The starting design was a 124-residue nanobody modelled against an antibiotic biosynthesis monooxygenase from Paracoccaceae, or possibly one domain of that enzyme. Nothing was assayed, so all structures and effects on binding are computed predictions.

Target sequence: MYKFIITIELEPGTRDQILARAPAAQAAARAEPGCLAYDFFTCTDDPDRLVFVEAWASKAAHEAHLEQEHTKAWIAFHEPKHRSFLFETINACA

Starting binder sequence: QVQLVESGGGLVQAGDSLTLSCAASGRTLSIYSMGWFRQHPGKEREFVASIRVRNGITYYADSVKGRFTISRDDVKNMVYLQMNSLKPEDTAVYYCAAKIVRRGVLTREYNTYWGQGTQVTVSS

In silico complex, binder last:
């Protein structure tokens, strides 16, 4: 399993544009082989902070997701609106 | 510290082509992506194109798809924007941007750095 969280700090004023298109991006990714979770979250008291959680059956399934045309279109739309982001891999404790 | 230096801007006529270049320099660069944004007079900066270093995947704004091409020279840490079939509406200050990754044990932190910009003017 390949699971991670991305905490995103947005350019001001870009939140609603991203949220308007996020459901379609989630639906497309969730239909892909090996997608276990593809969830986008808002921060209740910071309009410029978003959190994205993904889980894939394998790293290879995630790499295949990155090659999809719908994924490329989604990244081209939302990633330029990030001032920064923090990627964190989630691993089970022993 | 990361420094980005753009070059290649200028005055051209509608239908012309132009190539922008950006050099990234600094100690121990771990570049996630490089790209171009532009700012039209009186407007906010908008995305033009980007390229991911690891796999070479490119991304374009709809307004430039099919006309602009982004490419990268890994050895020189250079990114290029080939702009074909230029239109007056492409007139803007073009900024180079780089996302630099800092790696921890379980984390990767990505931050965007900006160049100072180069003017492109397309006359009709």

Residues are numbered sequentially along each chain, not by an antibody scheme. The binder's CDR3 ran alongside a target strand, with backbone hydrogen bonds from Leu106, Arg108 and Tyr110 to the target's Thr89, Phe87 and Phe85, respectively. The binder's Thr112 bonded to the backbone of target Arg83, and its Tyr32, Lys99 and Tyr110 gathered around target Phe85.

A helical surface formed the rest of the site. The binder's framework residues Phe37 and Phe47 rested on target Pro80, and Tyr59 of CDR2 covered the target's Lys72, Ile75 and Ala76. Also in CDR2, Arg52 and Arg54 formed salt bridges with the target's Glu79 and Glu63, respectively. Each trial altered the working design, which was initially this nanobody.

Trial 1 changed lysine 99 to asparagine and tyrosine 110 to leucine, and predicted affinity fell. Both original CDR3 side chains had leaned on target Phe85, and the variant could not be placed reliably. Shorter replacements may have left that ring poorly covered, although the loss could not be assigned to either change.

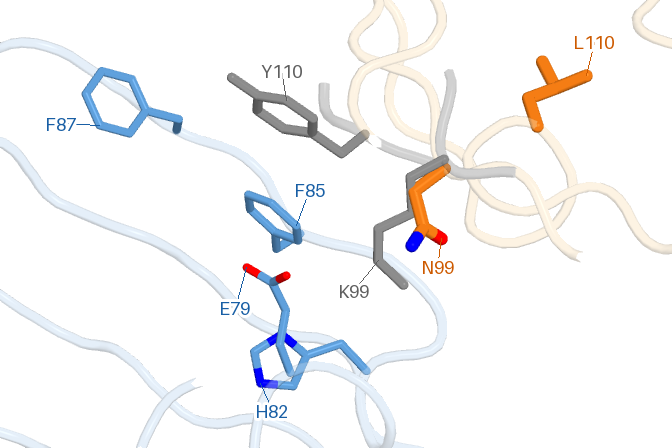
Lysine 99 to asparagine and tyrosine 110 to leucine, laid onto the earlier pose near target Glu79, His82, Phe85 and Phe87, with old side chains gray, new ones orange and target residues blue. Here and below, any dashes link polar atoms that lie close in one sampled model; the text goes by what most predictions agree on, which may be fewer bonds.

In trial 2, the tyrosine 59 to leucine variant was predicted to bind more weakly than the working design. The CDR2 tyrosine had spanned the target's Lys72, Ile75 and Ala76, whereas leucine gave no dependable pose. Hydrophobicity alone was apparently no substitute for a broad ring on this helix.

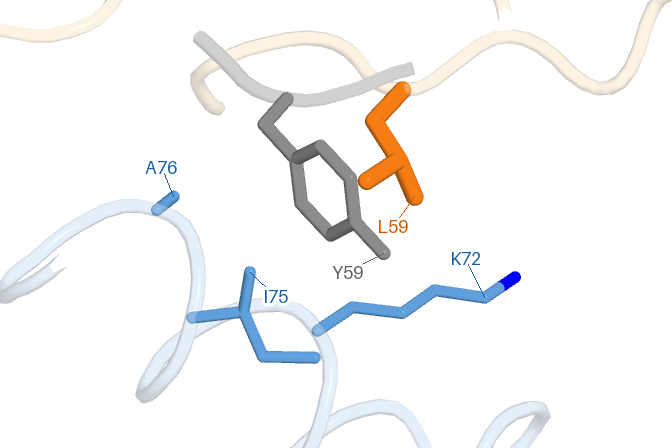
Tyrosine 59 to leucine, with target Lys72, Ile75 and Ala76.

When arginine 103 to aspartate was applied in trial 3, binding was expected to weaken. This CDR3 arginine had no consistent partner on the target, yet the variant's placement became uncertain. The contacts did not explain the result.

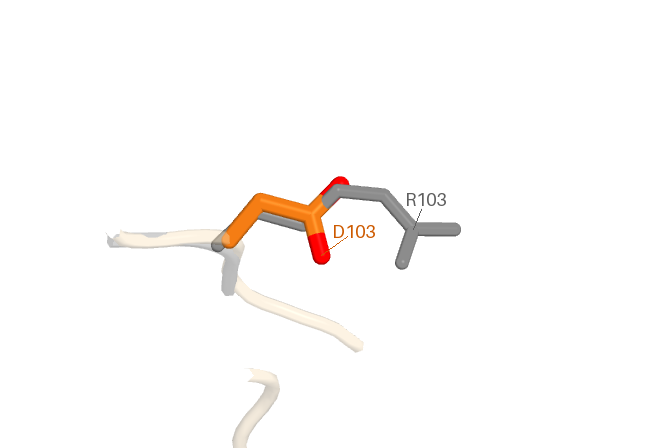
Arginine 103 to aspartate, with no target residue near enough to be drawn.

Trial 4 changed asparagine 111 to tyrosine, which lowered predicted affinity. The CDR3 asparagine had only brushed the target's Arg83 and Ser84, and no reliable complex emerged with tyrosine. A bulky ring may have been hard to accommodate beside the paired strands.

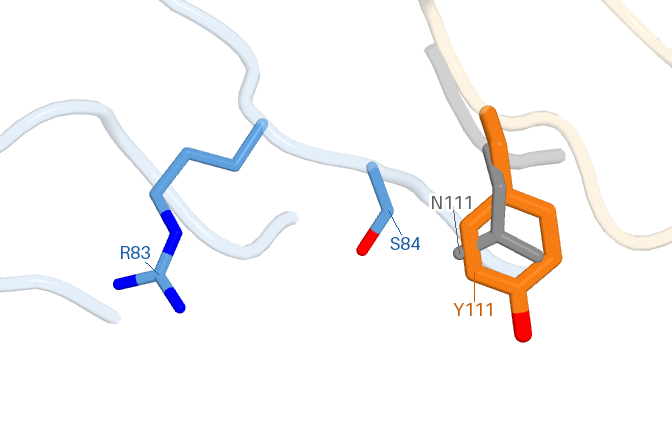
Asparagine 111 to tyrosine, with target Arg83 and Ser84.

The lysine 99 to histidine variant of trial 5 was a weaker binder in the model. Lysine had laid its flexible chain against target Phe85, while histidine left the pose unresolved. Being shorter, stiffer and mostly uncharged, histidine probably could not fill the same role.

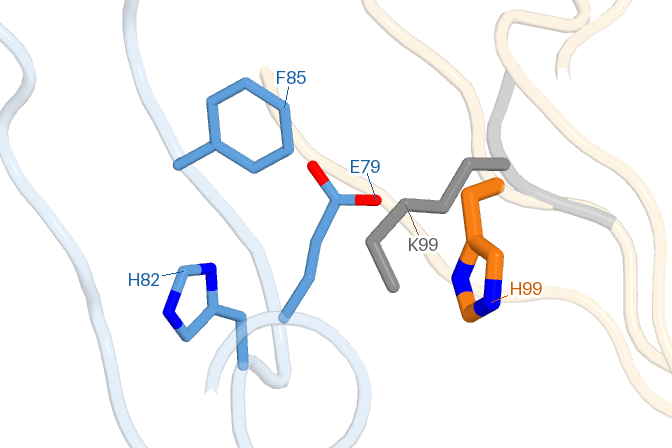
Lysine 99 to histidine, laid onto the earlier pose beside target Glu79, His82 and Phe85.

With lysine 99 to arginine in trial 6, binding was predicted to strengthen. Arginine kept the contact with target Phe85 and added a hydrogen bond to the backbone of target His82, suggesting that a long chain ending in hydrogen-bond donors suited this site. Elsewhere, binder Phe47 gained contact with target Ala76, while binder Glu109 lost target Leu86 and binder Thr112 lost its bond to target Arg83. The variant became the working design.

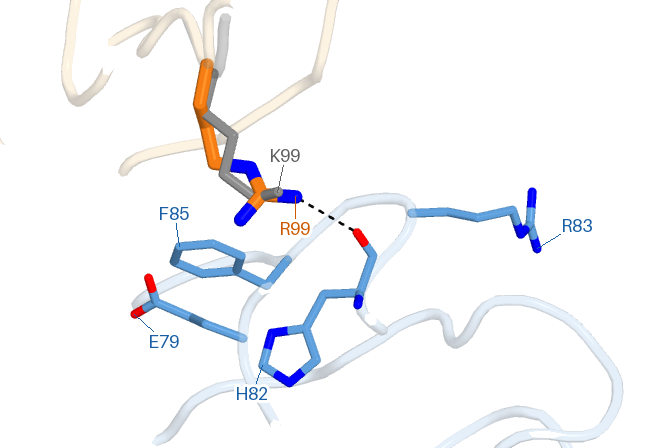
Lysine 99 to arginine, with target Glu79, His82, Arg83 and Phe85.

Trial 7 changed arginine 52 to phenylalanine, and predicted affinity dropped sharply. The CDR2 arginine had formed a salt bridge with target Glu79, which a nonpolar ring cannot make, and the variant had no trustworthy pose. That charge pair was probably an anchor for the helical side of the interface.

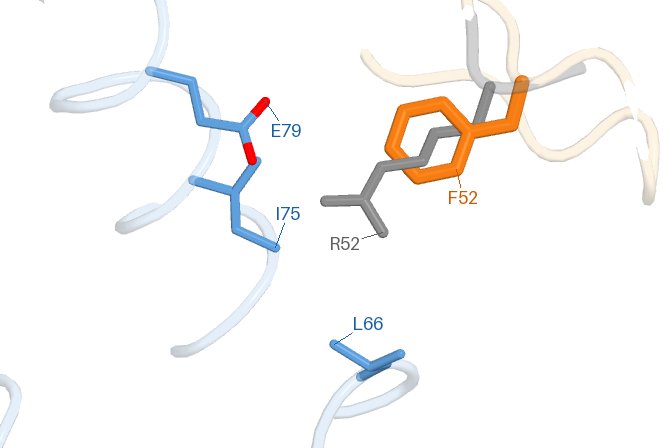
Arginine 52 to phenylalanine, with target Leu66, Ile75 and Glu79.

In trial 8, the variant combining leucine 106 to glycine and arginine 108 to glutamate was predicted to be a stronger binder. By then Leu106 only skimmed the target, and glycine restored the backbone hydrogen bond to target Thr89. Glu108 kept both the backbone bond and the packing that arginine had made with target Phe87, while binder Arg99 gained a bond to the backbone of target Glu79. Glycine's flexibility may have eased strand pairing, but neither change was tested alone. Both were carried forward.

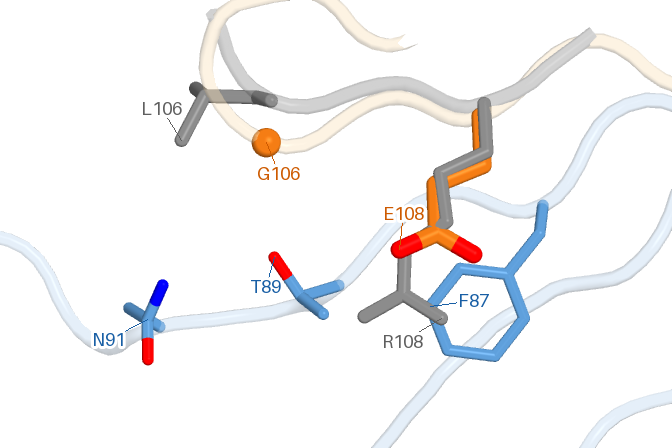
Leucine 106 to glycine and arginine 108 to glutamate, with target Phe87, Thr89 and Asn91.

When threonine 112 to leucine was applied in trial 9, modelled binding strengthened. The CDR3 threonine, whose hydrogen bond to the backbone of target Arg83 had reappeared, gave way to a leucine that bonded to the same residue through its own backbone. The hydroxyl was evidently dispensable, and a larger nonpolar side chain may have settled this end of the loop. Leucine was retained.

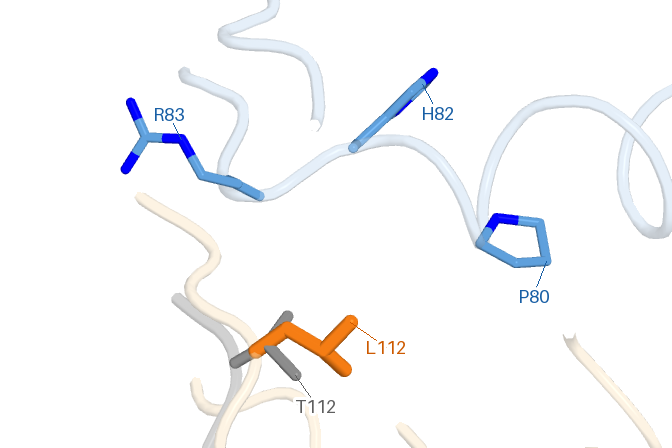
Threonine 112 to leucine, with target Pro80, His82 and Arg83.

Trial 10 changed asparagine 111 to glutamine, and predicted affinity held about level. Asparagine had grazed the target's Arg83 and Ser84, whereas the longer amide formed a hydrogen bond to the Arg83 backbone. The added bond brought no clear benefit, and the working design kept asparagine.

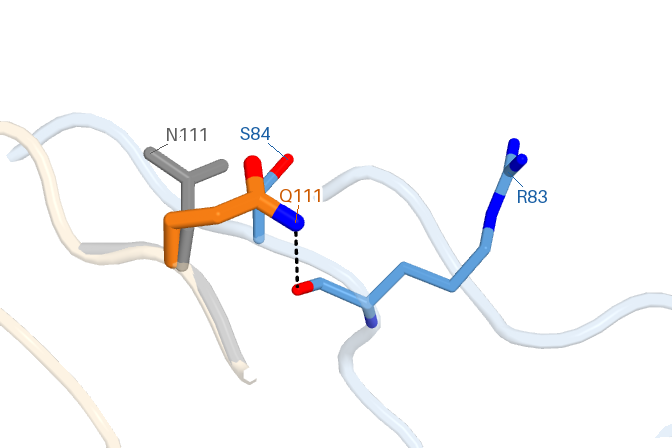
Asparagine 111 to glutamine, with target Arg83 and Ser84.

The arginine 54 to serine variant of trial 11 was computed to bind more strongly than the working design. This CDR2 arginine no longer held its initial salt bridge to target Glu63, and serine made no lasting contact either. However, binder Ile57 gained contacts with the target's Leu66 and Glu67, and binder Tyr32 regained target Phe85. Removing a long, unpaired charged side chain may have let CDR2 settle closer. Serine was adopted.

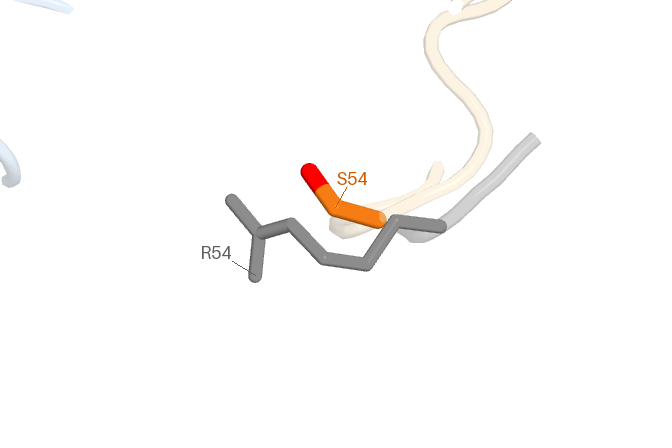
Arginine 54 to serine, with no target residue close enough to be drawn.

With tyrosine 110 to aspartate in trial 12, binding was expected to weaken greatly. Tyrosine had lain against the target's Phe85 and Phe87 while bonding to the Phe85 backbone, and the aspartate variant could not be positioned with confidence. A short, charged side chain was probably costly to bury against these rings.

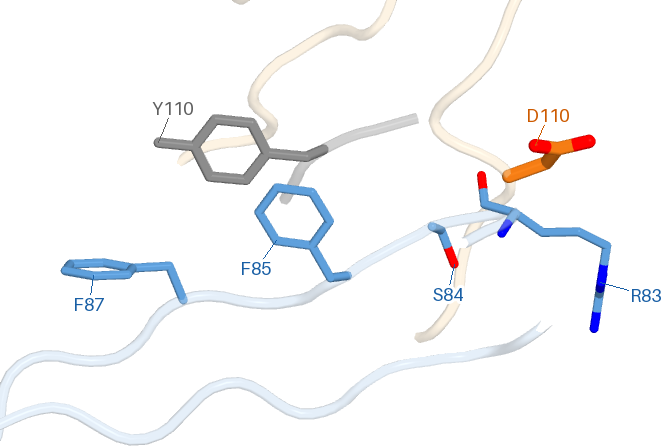
Tyrosine 110 to aspartate, laid onto the earlier pose near target Arg83, Ser84, Phe85 and Phe87.

Trial 13 changed tyrosine 110 to methionine, and predicted affinity rose. Methionine preserved the backbone bond and packing with target Phe85, although neither it nor binder Glu108 now packed against target Phe87. Binder Glu109 recovered its contact with target Leu86. The position thus did not need a ring, and a flexible nonpolar chain may have fitted Phe85 more comfortably. Methionine entered the working design.

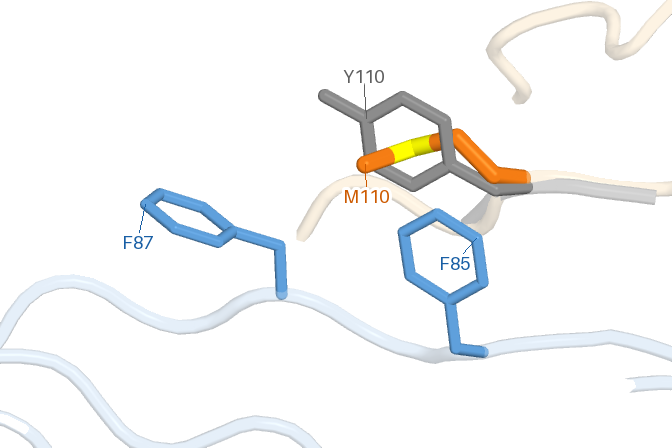
Tyrosine 110 to methionine, with target Phe85 and Phe87.

Trial 14 revisited asparagine 111 to tyrosine, and the variant was predicted to be a weaker binder than the working design. This time tyrosine rested against target Ser84, which asparagine had scarcely reached. The extra contact did not account for the loss, but the result agreed with trial 4 in suggesting that this position tolerated an amide better than a ring.

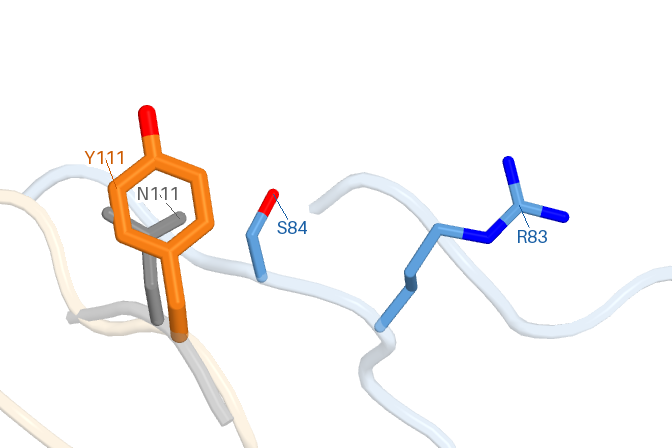
Asparagine 111 to tyrosine in the later working design, with target Arg83 and Ser84.

When arginine 99 to tryptophan was applied in trial 15, modelled binding weakened sharply. Arginine had bonded to the backbone of the target's Glu79 and His82 and lain against Phe85, whereas tryptophan made only glancing contact with target Glu79, Pro80 and Phe85. A renewed backbone bond between binder Gly106 and target Thr89 did not compensate. As with histidine, a rigid ring seemed unable to replace a long basic side chain.

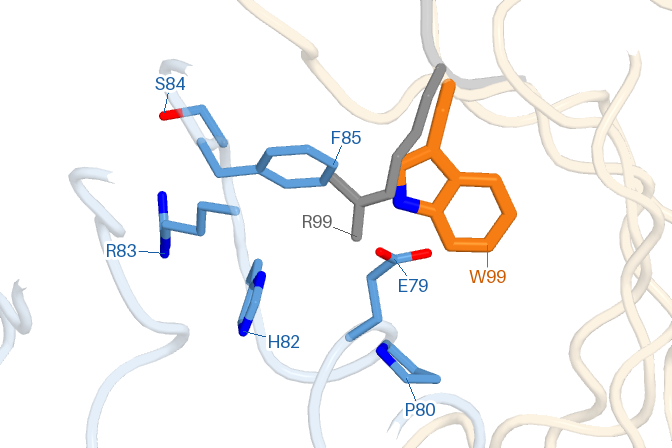
Arginine 99 to tryptophan, with target Glu79, Pro80, His82 and Phe85 among the residues drawn.

Trial 16 changed leucine 112 to phenylalanine, leaving predicted affinity essentially unchanged. Leucine by then lay only loosely against the target's His82 and Arg83, and phenylalanine did much the same while also brushing Pro80. Binder Tyr32 regained a hydrogen bond to target Glu79. There appeared to be room for either nonpolar side chain, and leucine stayed.

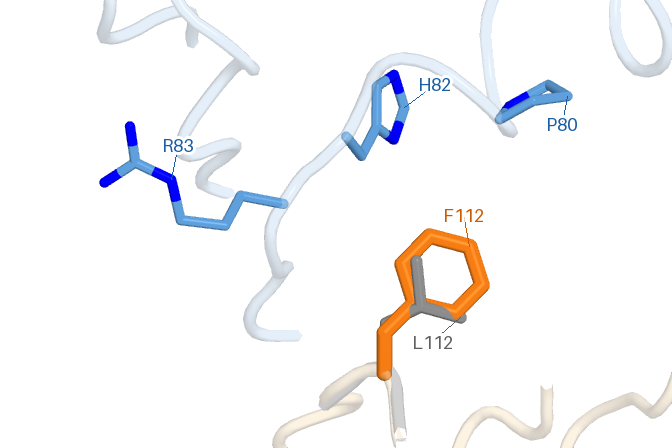
Leucine 112 to phenylalanine, with target Pro80, His82 and Arg83.

In trial 17, the tyrosine 59 to histidine variant was predicted to be a much weaker binder. Of the target's Lys72, Ile75 and Ala76, all covered by tyrosine, histidine retained only Ala76. Together with the leucine result, this suggested that the helix required tyrosine's reach and breadth.

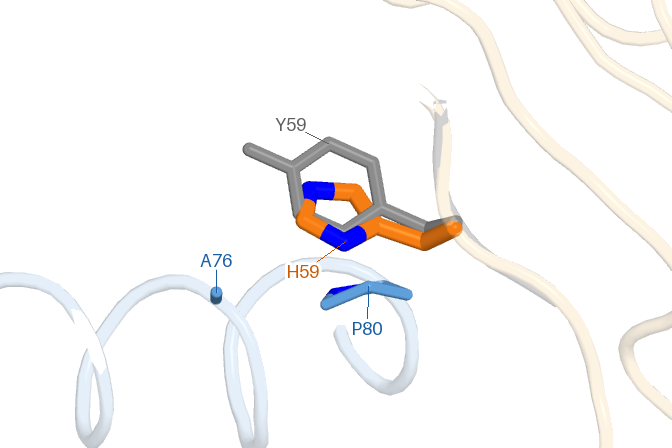
Tyrosine 59 to histidine, with the old binder laid onto the new pose beside target Ala76 and Pro80.

With glutamate 108 to leucine and methionine 110 to glutamine in trial 18, binding was expected to weaken greatly. Both positions kept their backbone bonds, Leu108 added packing against the target's Phe85 and Phe87, and Gln110 still touched Phe85. Binder Leu112 also regained its backbone bond with target Arg83. These contacts did not explain the loss. Placing a polar amide against Phe85 may have been unfavorable, but the changes were not separated.

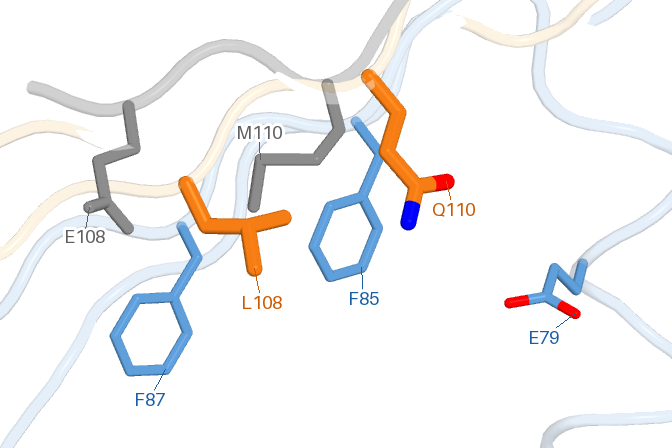
Glutamate 108 to leucine and methionine 110 to glutamine, with target Glu79, Phe85 and Phe87.

The best design overall was the one from trial 13, which had a confidently modelled interface and was predicted to bind far more strongly than the start. It carried arginine 54 to serine, lysine 99 to arginine, leucine 106 to glycine, arginine 108 to glutamate, tyrosine 110 to methionine and threonine 112 to leucine.

Final binder sequence: QVQLVESGGGLVQAGDSLTLSCAASGRTLSIYSMGWFRQHPGKEREFVASIRVSNGITYYADSVKGRFTISRDDVKNMVYLQMNSLKPEDTAVYYCAARIVRRGVGTEEMNLYWGQGTQVTVSS

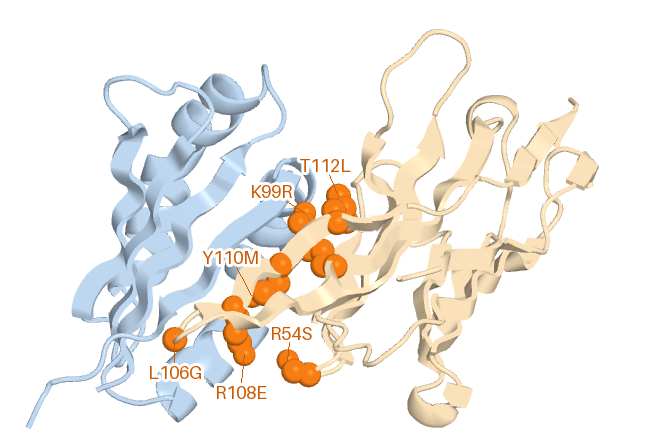
The final complex, with the target pale blue, the binder pale orange and side chains that differ from the start shown as orange spheres.

The predictions favored a binder that paired its CDR3 backbone with the target strand at Phe85 and Phe87 while covering the adjacent helical surface. Around target Phe85, they favored a flexible nonpolar side chain at binder position 110, with methionine ahead of tyrosine, and arginine at 99 to reach the backbone of target Glu79 and His82. On the helices, they favored keeping the binder's Arg52 for the salt bridge to target Glu79 and its Tyr59 across target Lys72, Ile75 and Ala76. The binder's Phe37 and Phe47 on target Pro80, and its Ile57 near target Leu66, completed this surface but were never varied.

At the margins, the model preferred serine to arginine at binder position 54, leucine or phenylalanine at 112, and Gly106 with Glu108 as a pair. It disfavored rings at 99, smaller side chains at 59, loss of Arg52, tyrosine at 111, and aspartate at 103 or 110. Added contacts alone, as at position 111, were an unreliable guide to predicted affinity.